# Tuning an antibody Fv against a bacterial FHA domain

The target is a bacterial FHA domain-containing protein, possibly just one domain of it.

Target sequence: MAHRYKLGKGETCSLLVEEESISPEHAVFIDCGDYLRIEDISKNGTYLVRHSVRRRLTKHVIEPLRNDDVLFFGYMDQAFDVHEIFSQIKAMRLPVGSQRVRCGVHGIIHMENKRCPLCPP

Starting Fv: VH: QVQLQQSGAELVKPGASVKLSCKASGYTFTKYFMYWVKQRPGQGLEWIGEIYTRRGKTNFNEKFKSKATLTVDKSSSTAYMQLSSLTSEDSAVYYCTRPWREQYWGQGTLVTVSA VL: DIQMTQSPASLSVSVGETVTITCRASENIDEFLAWYQQKQGKSPQLLVYAADKLADGVPSRFSGSGSGTQYSLKINSLQSEDFGSYYCQHHYKRPFTFGGGTKLEIK

Co-folded model of the target and the binder:
Amino acid sequence: MAHRYKLGKGETCSLLVEEESISPEHAVFIDCGDYLRIEDISKNGTYLVRHSVRRRLTKHVIEPLRNDDVLFFGYMDQAFDVHEIFSQIKAMRLPVGSQRVRCGVHGIIHMENKRCPLCPP
Amino acid sequence: QVQLQQSGAELVKPGASVKLSCKASGYTFTKYFMYWVKQRPGQGLEWIGEIYTRRGKTNFNEKFKSKATLTVDKSSSTAYMQLSSLTSEDSAVYYCTRPWREQYWGQGTLVTVSA
Amino acid sequence: DIQMTQSPASLSVSVGETVTITCRASENIDEFLAWYQQKQGKSPQLLVYAADKLADGVPSRFSGSGSGTQYSLKINSLQSEDFGSYYCQHHYKRPFTFGGGTKLEIK
Repeated sequence: MAHRYKLGKGETCSLLVEEESISPEHAVFIDCGDYLRIEDISKNGTYLVRHSVRRRLTKHVIEPLRNDDVLFFGYMDQAFDVHEIFSQIKAMRLPVGSQRVRCGVHGIIHMENKRCPLCPP
Repeated sequence: QVQLQQSGAELVKPGASVKLSCKASGYTFTKYFMYWVKQRPGQGLEWIGEIYTRRGKTNFNEKFKSKATLTVDKSSSTAYMQLSSLTSEDSAVYYCTRPWREQYWGQGTLVTVSA
Repeated sequence: DIQMTQSPASLSVSVGETVTITCRASENIDEFLAWYQQKQGKSPQLLVYAADKLADGVPSRFSGSGSGTQYSLKINSLQSEDFGSYYCQHHYKRPFTFGGGTKLEIK
């Protein structure tokens, strides 16, 4: 089972971002071991910059992230480096007994700190 | 208080290079992009390019790709733009700006290229 | 590159009138559009971001609208301090080009 981490300003979020344009539950990150997937669930959007193009993520659609991607949440001016978000998520993992997880997308069991072999890079 | 303080006016000869600075204060420099904008006297605005201050990655308007070089010094929270092979077409005010909703602009640096 | 066609290039109006400035993009920019005001001798200042969101401190007489390739800035009940130049800029894909500008003169 892939671990899920909520980003937002609400009390249930593991990744807290306190800003007025941010939803209480704004986005969900899915830890696929070696990379992240993201689902936007926000009111004001989540924006991806890749290959010089800014795109609003489709709400409720799970998409893969690359380490060199940059995200913007709501109308925040702050750039969020996916590599940095991933480092924060890695620090939240249970260190003892590195658990086996099932990919939330493909159902393949893999080590929690390794990507699902069927998830794209 | 967020500020972008740009270096002073430059009077330079054709063919020379100049390096302009933009010192940021009042915010975490490495969390934001920095844009550079050109404005010739009495003319409109031109986007030169940008730098992601955390990684030093740049993107340019193709018009300026061979003219401008963008760098940062993270320890001093300073962005730099070097303009090379100056001609009279490069005489302008150059702005640095932190884009988007809480947007901030430097005061501009006048570059004058004169024989 | 996306071309931004801004009109009119200049406009002469009286205090109290309503002004509309338009900006057409050569391709869809998905509301990634900003409007700026520039007073002579000063840096540009943001008026509108994301096509229709007012920047902090901007009077409510300013409003932005549009989608796709067509965008407008509207100034209701024009004030004497509103004279100057106005620019649109897209933030959709690099390079982030500006419109040619509109010089607003008060009669």

The site spans strands carrying Y47, V53 to R56, V70 and F72, loops holding S52, G74 to A79 and D81, and a helix bearing E84. Antibody residues are marked VH or VL, and numbering is sequential along each chain. Every structure and outcome here reflects a model's prediction of the interface, not an experiment. Each step is compared with the best design so far.

## 1. VH K31Y + VH R54K + VL F32D + VL R94Q

VH K31 touches target Q78 and A79, and VH R54 forms salt bridges with target D81 and E84. VL F32 rests against target Y47 and R54, and VL R94 hydrogen-bonds to target S52. What do these substitutions do to predicted affinity?

They leave it about the same and are not kept. VH Y31 preserves the contacts and VH K54 retains the E84 bridge, while VL D32 disengages and VL Q94 only grazes S52. The lost contacts may be dispensable, or offset elsewhere.

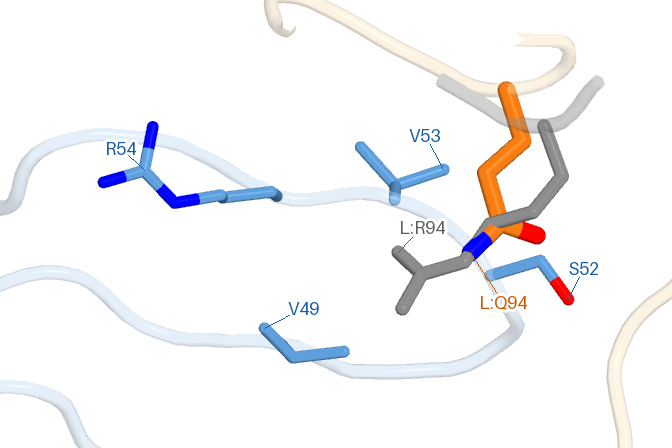
VL R94Q near target S52, V53 and R54, with the old side chain gray, the new one orange and target residues blue. Throughout, dashed lines are the polar contacts of just the one model drawn; the text counts only contacts that most of the models share.

## 2. VH Y52K + VH R55H

In CDR-H2, VH Y52 lies against target A79, while VH R55 pairs with target D81 and bonds to the D68 backbone. Will the target be bound less tightly?

Yes, predicted binding weakens, and the pair is dropped. The model cannot place the antibody reliably. Losing either the tyrosine ring or arginine's charge and reach could be responsible.

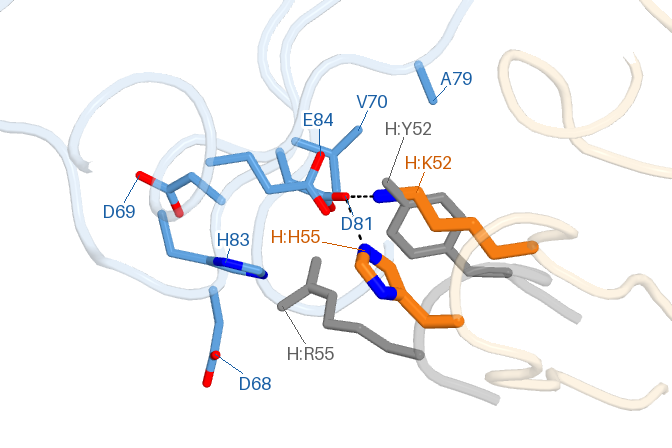
VH Y52K + VH R55H near target D68, V70, A79 and D81.

## 3. VH Y52L + VH P99H

VH Y52 contacts target A79, and VH P99 in CDR-H3 brushes target D77. Do these substitutions undermine the existing interface?

Yes, predicted binding is far weaker, so neither stays. No trustworthy structure emerges. Leucine may be a poor substitute for a flat ring, or histidine may crowd CDR-H3.

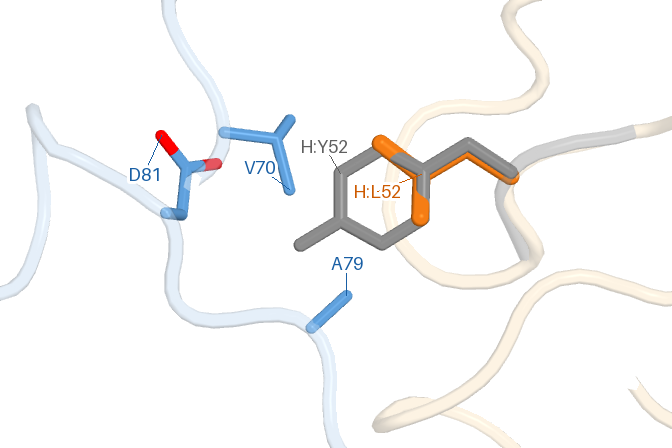
VH Y52L near target V70, A79 and D81.

## 4. VH Y52H + VL Y49Q + VL Y92W

VH Y52 meets target A79, framework residue VL Y49 leans on target Y75, and VL Y92 makes a backbone hydrogen bond with target R54. Does this set strengthen binding?

No, predicted binding falls sharply, and the set is discarded. The binding mode is uncertain. Every replacement of VH Y52 has accompanied a loss, suggesting that it matters, though it is never changed alone.

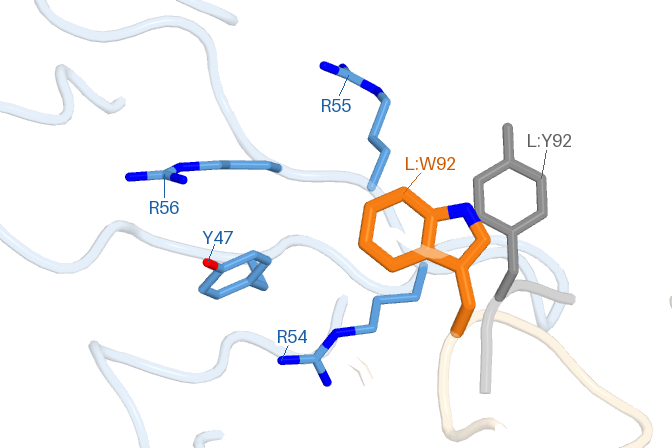
VL Y92W near target Y47, R54, R55 and R56.

## 5. VL Y49W

VL Y49 sits against target Y75. What does a larger ring do to affinity?

Predicted affinity hardly moves, so tyrosine stays. Tryptophan makes the same contact, suggesting that either aromatic ring serves.

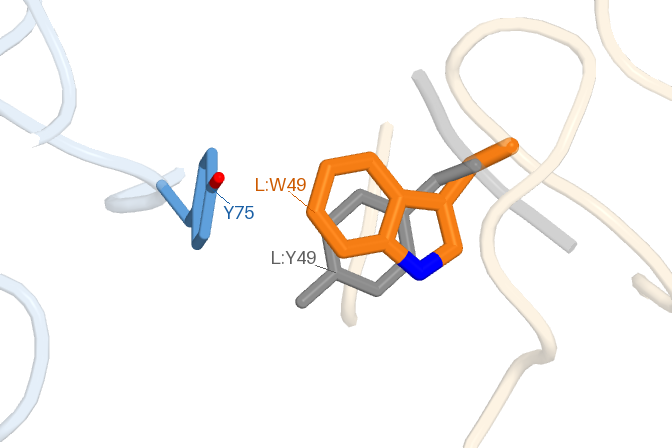
VL Y49W beside target Y75.

## 6. VL K53Q + VL R94D

VL K53 in CDR-L2 touches target Y75, and VL R94 in CDR-L3 bonds to the target S52 backbone. Will the grip loosen?

Yes, predicted binding is weaker, and the pair is set aside. There is no dependable structure to explain why. Aspartate may be costly to bury beside S52, but the substitutions cannot be separated here.

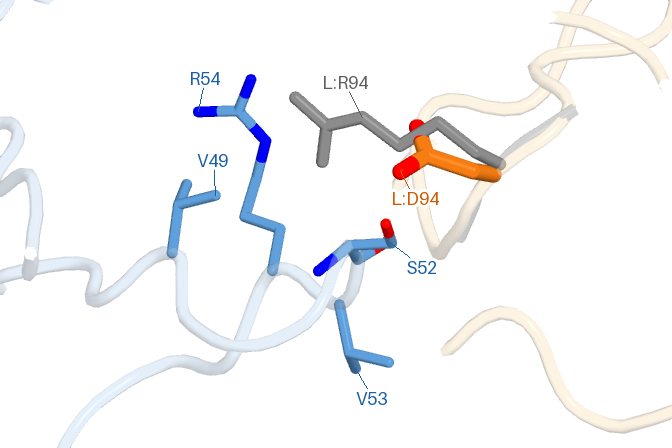
VL R94D, laid onto the earlier design's pose, near target S52, V53 and R54.

## 7. VH Y32R + VH Y35I + VH P99A + VL F32Y

VH Y32 covers target D77 and Q78, VH Y35 has no steady partner, and VH P99 skims target D77. VL F32 meets target Y47 and R54. Does this set undercut what already works?

Yes, predicted binding is much weaker, and nothing is kept. The complex cannot be modelled confidently. Losing the VH Y32 ring is one plausible cause among several.

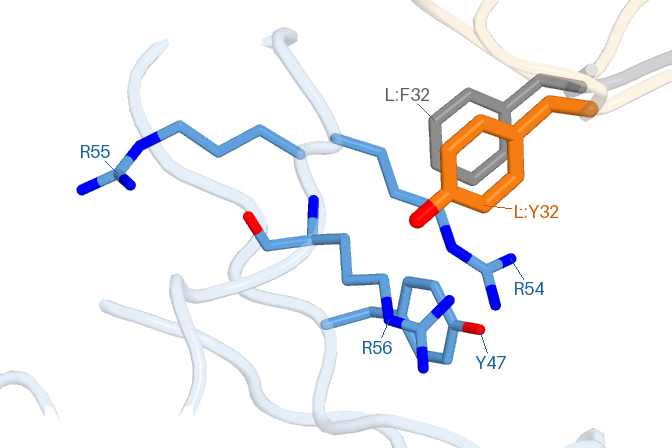
VL F32Y near target Y47, R54, R55 and R56.

## 8. VH R54Y

VH R54 forms salt bridges with target D81 and E84. Does tyrosine strengthen binding?

Yes, predicted binding improves, making this the best design so far. VH Y54 lies across both acids and hydrogen-bonds to E84. Exposed salt bridges often contribute little because water competes for the charges, so covering this surface with a ring may be worth more.

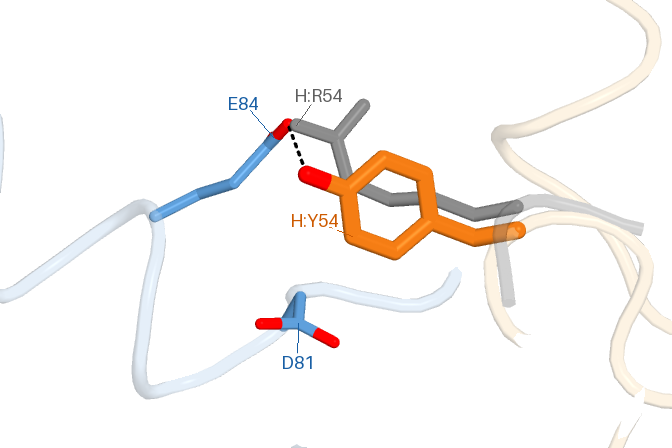
VH R54Y beside target D81 and E84.

## 9. VH Y54H

VH Y54 covers target D81 and E84, bonding to the latter. What does histidine do to affinity?

It reduces predicted affinity, so tyrosine remains. Histidine keeps those contacts, but nearby VH Y52 loses a hydrogen bond to target D81. The smaller, more polar ring may support this patch less well.

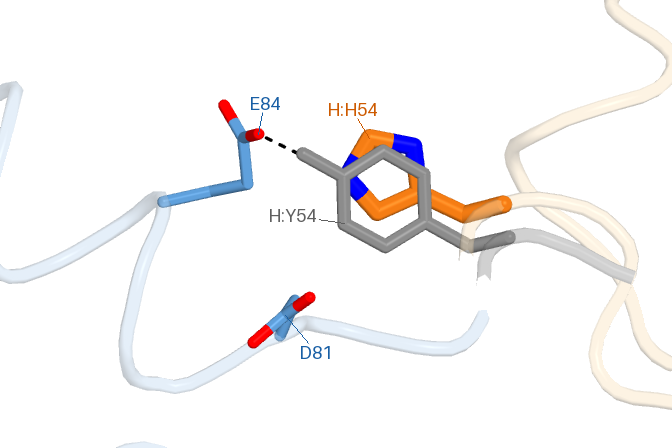
VH Y54H beside target D81 and E84.

## 10. VH W100F + VH E102L + VL R94L

VH W100 touches target R54 and D77, and VH E102 makes a backbone hydrogen bond to D77 despite their like charges. VL R94 bonds to target S52, close to the similarly charged target R54. Will binding be less tight?

No, it is predicted to be about equally tight, and the set is not adopted. VH F100 keeps both contacts and adds a backbone bond to D77, VH L102 disengages, and VL L94 still touches S52. VH R101 trades a salt bridge with target E19 for one with D77. Relief from repulsion may balance the lost bonds.

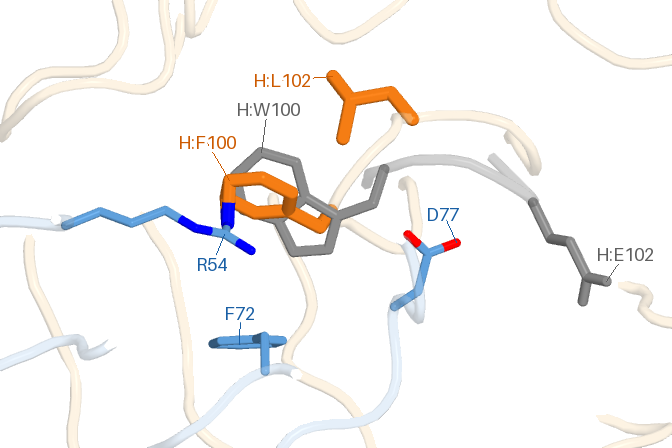
VH W100F + VH E102L near target R54, F72 and D77.

## 11. VH Y32W + VH R101L

VH Y32 rests on target D77 and Q78. VH R101 pairs with target E19, touches Y75 and bonds through its backbone to D77. Do these substitutions erode the interface?

Yes, predicted binding drops steeply, and both are rejected. The antibody's placement is unreliable. Tryptophan may be too bulky, or leucine may suit the polar surroundings of D77 poorly.

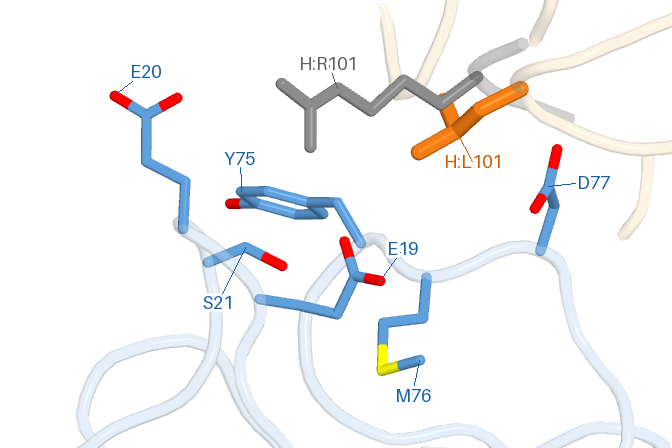
VH R101L near target E19, E20, Y75 and D77.

## 12. VL H91N + VL R94N

VL H91 grazes target R54, while VL R94 bonds to target S52 with its charge near R54. Does this pair strengthen binding?

Yes, predicted binding strengthens, and both substitutions carry forward. The contacts do not explain it: the asparagines make only glancing contact, and VH R98 loses its salt bridge with target D77. Reduced repulsion may help, although earlier sets with neutral residues at VL 94 bring no gain.

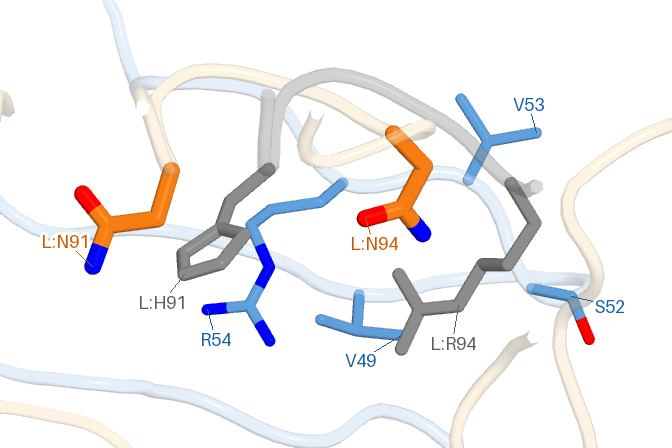
VL H91N + VL R94N near target S52, V53 and R54.

## 13. VH K31N + VH P99G + VL K53Q

VH K31 touches target Q78 and shares a backbone hydrogen bond with A79. VH P99 brushes target D77, and VL K53 meets target Y75. What happens to affinity?

Predicted affinity rises, and all three are kept. Each new residue retains the old contacts. Elsewhere, VH R98 regains target D77 and VH Y35 bonds to target R54, while VH R101 releases target E19 and E20. Glycine may let CDR-H3 settle in a way histidine and alanine cannot, though no substitution is isolated. The presence of VL K53Q here shifts suspicion for step 6 toward VL R94D.

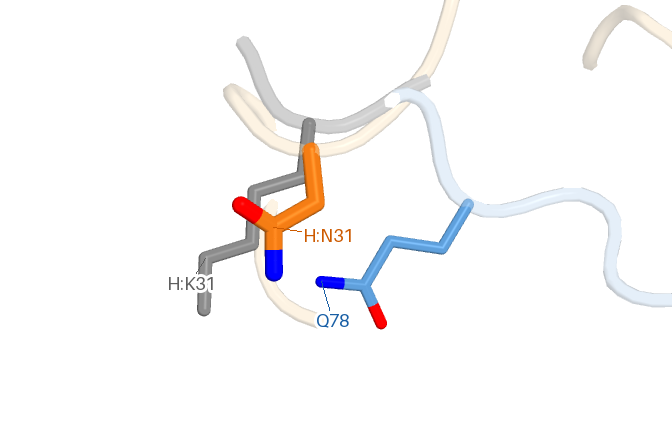
VH K31N beside target Q78.

## 14. VH Y54F

VH Y54 lies over target D81 and E84, with a hydrogen bond to E84. Will removing its hydroxyl loosen binding?

No, predicted binding is about as tight, and tyrosine stays. Phenylalanine covers both acids without the bond. Together with the histidine result, this suggests that the six-membered ring matters more than hydrogen bonding.

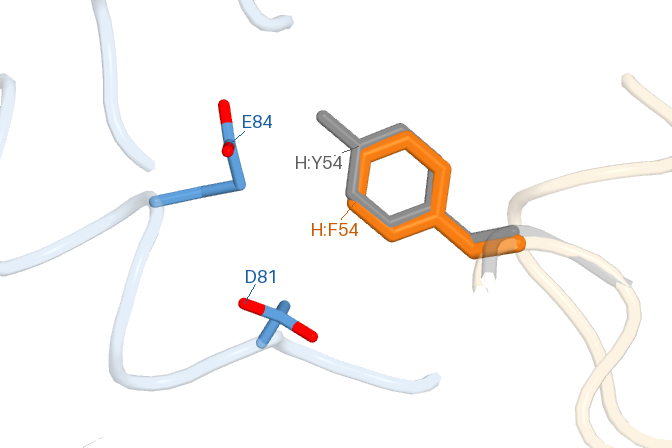
VH Y54F beside target D81 and E84.

## 15. VH W100R + VH R101H + VL K93G + VL P95S

VH W100 nestles among target Y47, V49, R54, F72 and D77. VH R101 touches target D77 and bonds to the G74 backbone. VL K93 skims target S52, and VL P95 has no steady partner. Does this set undermine those gains?

No, it builds on them: predicted binding improves, and the set is kept. VH R100 still contacts target Y47, F72 and D77, and bonds to the G74 and M76 backbone. VH H101 hydrogen-bonds to target D77 and the Y75 backbone. VL G93 makes a backbone bond with target R54, which also gains a salt bridge to VH E50, while VL S95 stays unengaged. Better hydrogen bonding along the target loop probably contributes, but the credit cannot be divided.

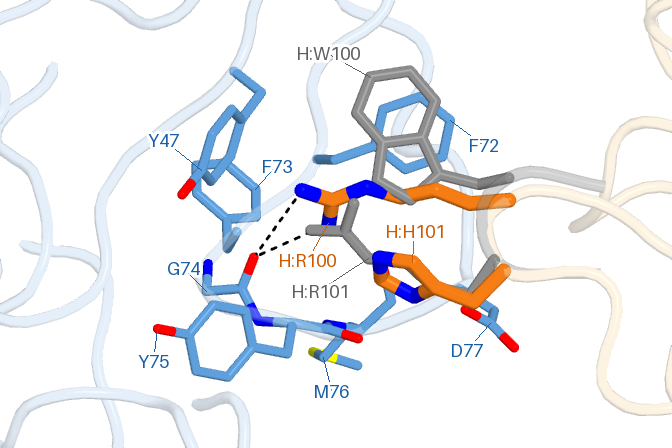
VH W100R + VH R101H near target Y47, F72 and G74 to D77.

## What this target wants

The best design overall combines steps 8, 12, 13 and 15. Its modelled interface is confident, and its predicted binding is far better than that of the starting Fv.

Final Fv: VH: QVQLQQSGAELVKPGASVKLSCKASGYTFTNYFMYWVKQRPGQGLEWIGEIYTYRGKTNFNEKFKSKATLTVDKSSSTAYMQLSSLTSEDSAVYYCTRGRHEQYWGQGTLVTVSA VL: DIQMTQSPASLSVSVGETVTITCRASENIDEFLAWYQQKQGKSPQLLVYAADQLADGVPSRFSGSGSGTQYSLKINSLQSEDFGSYYCQHNYGNSFTFGGGTKLEIK

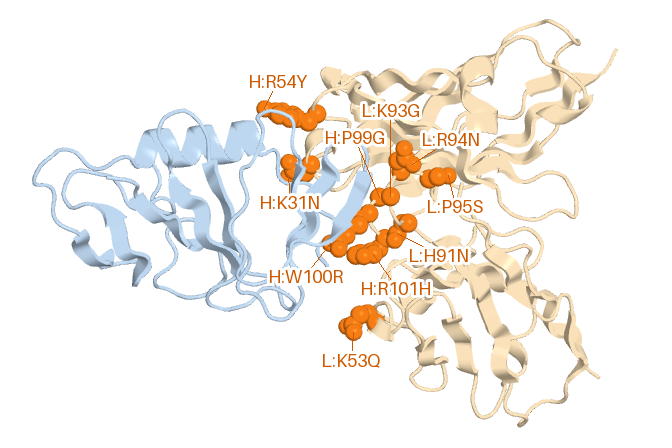
The final complex, with the target pale blue, the antibody pale orange and side chains that differ from the start as orange spheres.

The predictions favor tyrosine or phenylalanine at VH 54 over target D81 and E84, the best-isolated preference. Aromatic VH Y32, F33 and Y52 cover the target surface from V70 and F72 to D77 through D81, and an aromatic at VL 49 meets target Y75. VH R55, R98 and E50 supply opposite charges for target D81, D77 and R54, respectively.

In combination, the predictions also favor glycine at VH 99, followed by arginine and histidine that hydrogen-bond to the target's G74 to D77 loop. Near target S52 to R54, they favor small, neutral residues at VL 91, 93 and 94.

They argue against histidine at VH 54. Less certainly, because these changes come only in groups, they argue against replacing VH Y32 or Y52, or placing leucine at VH 101 or aspartate at VL 94.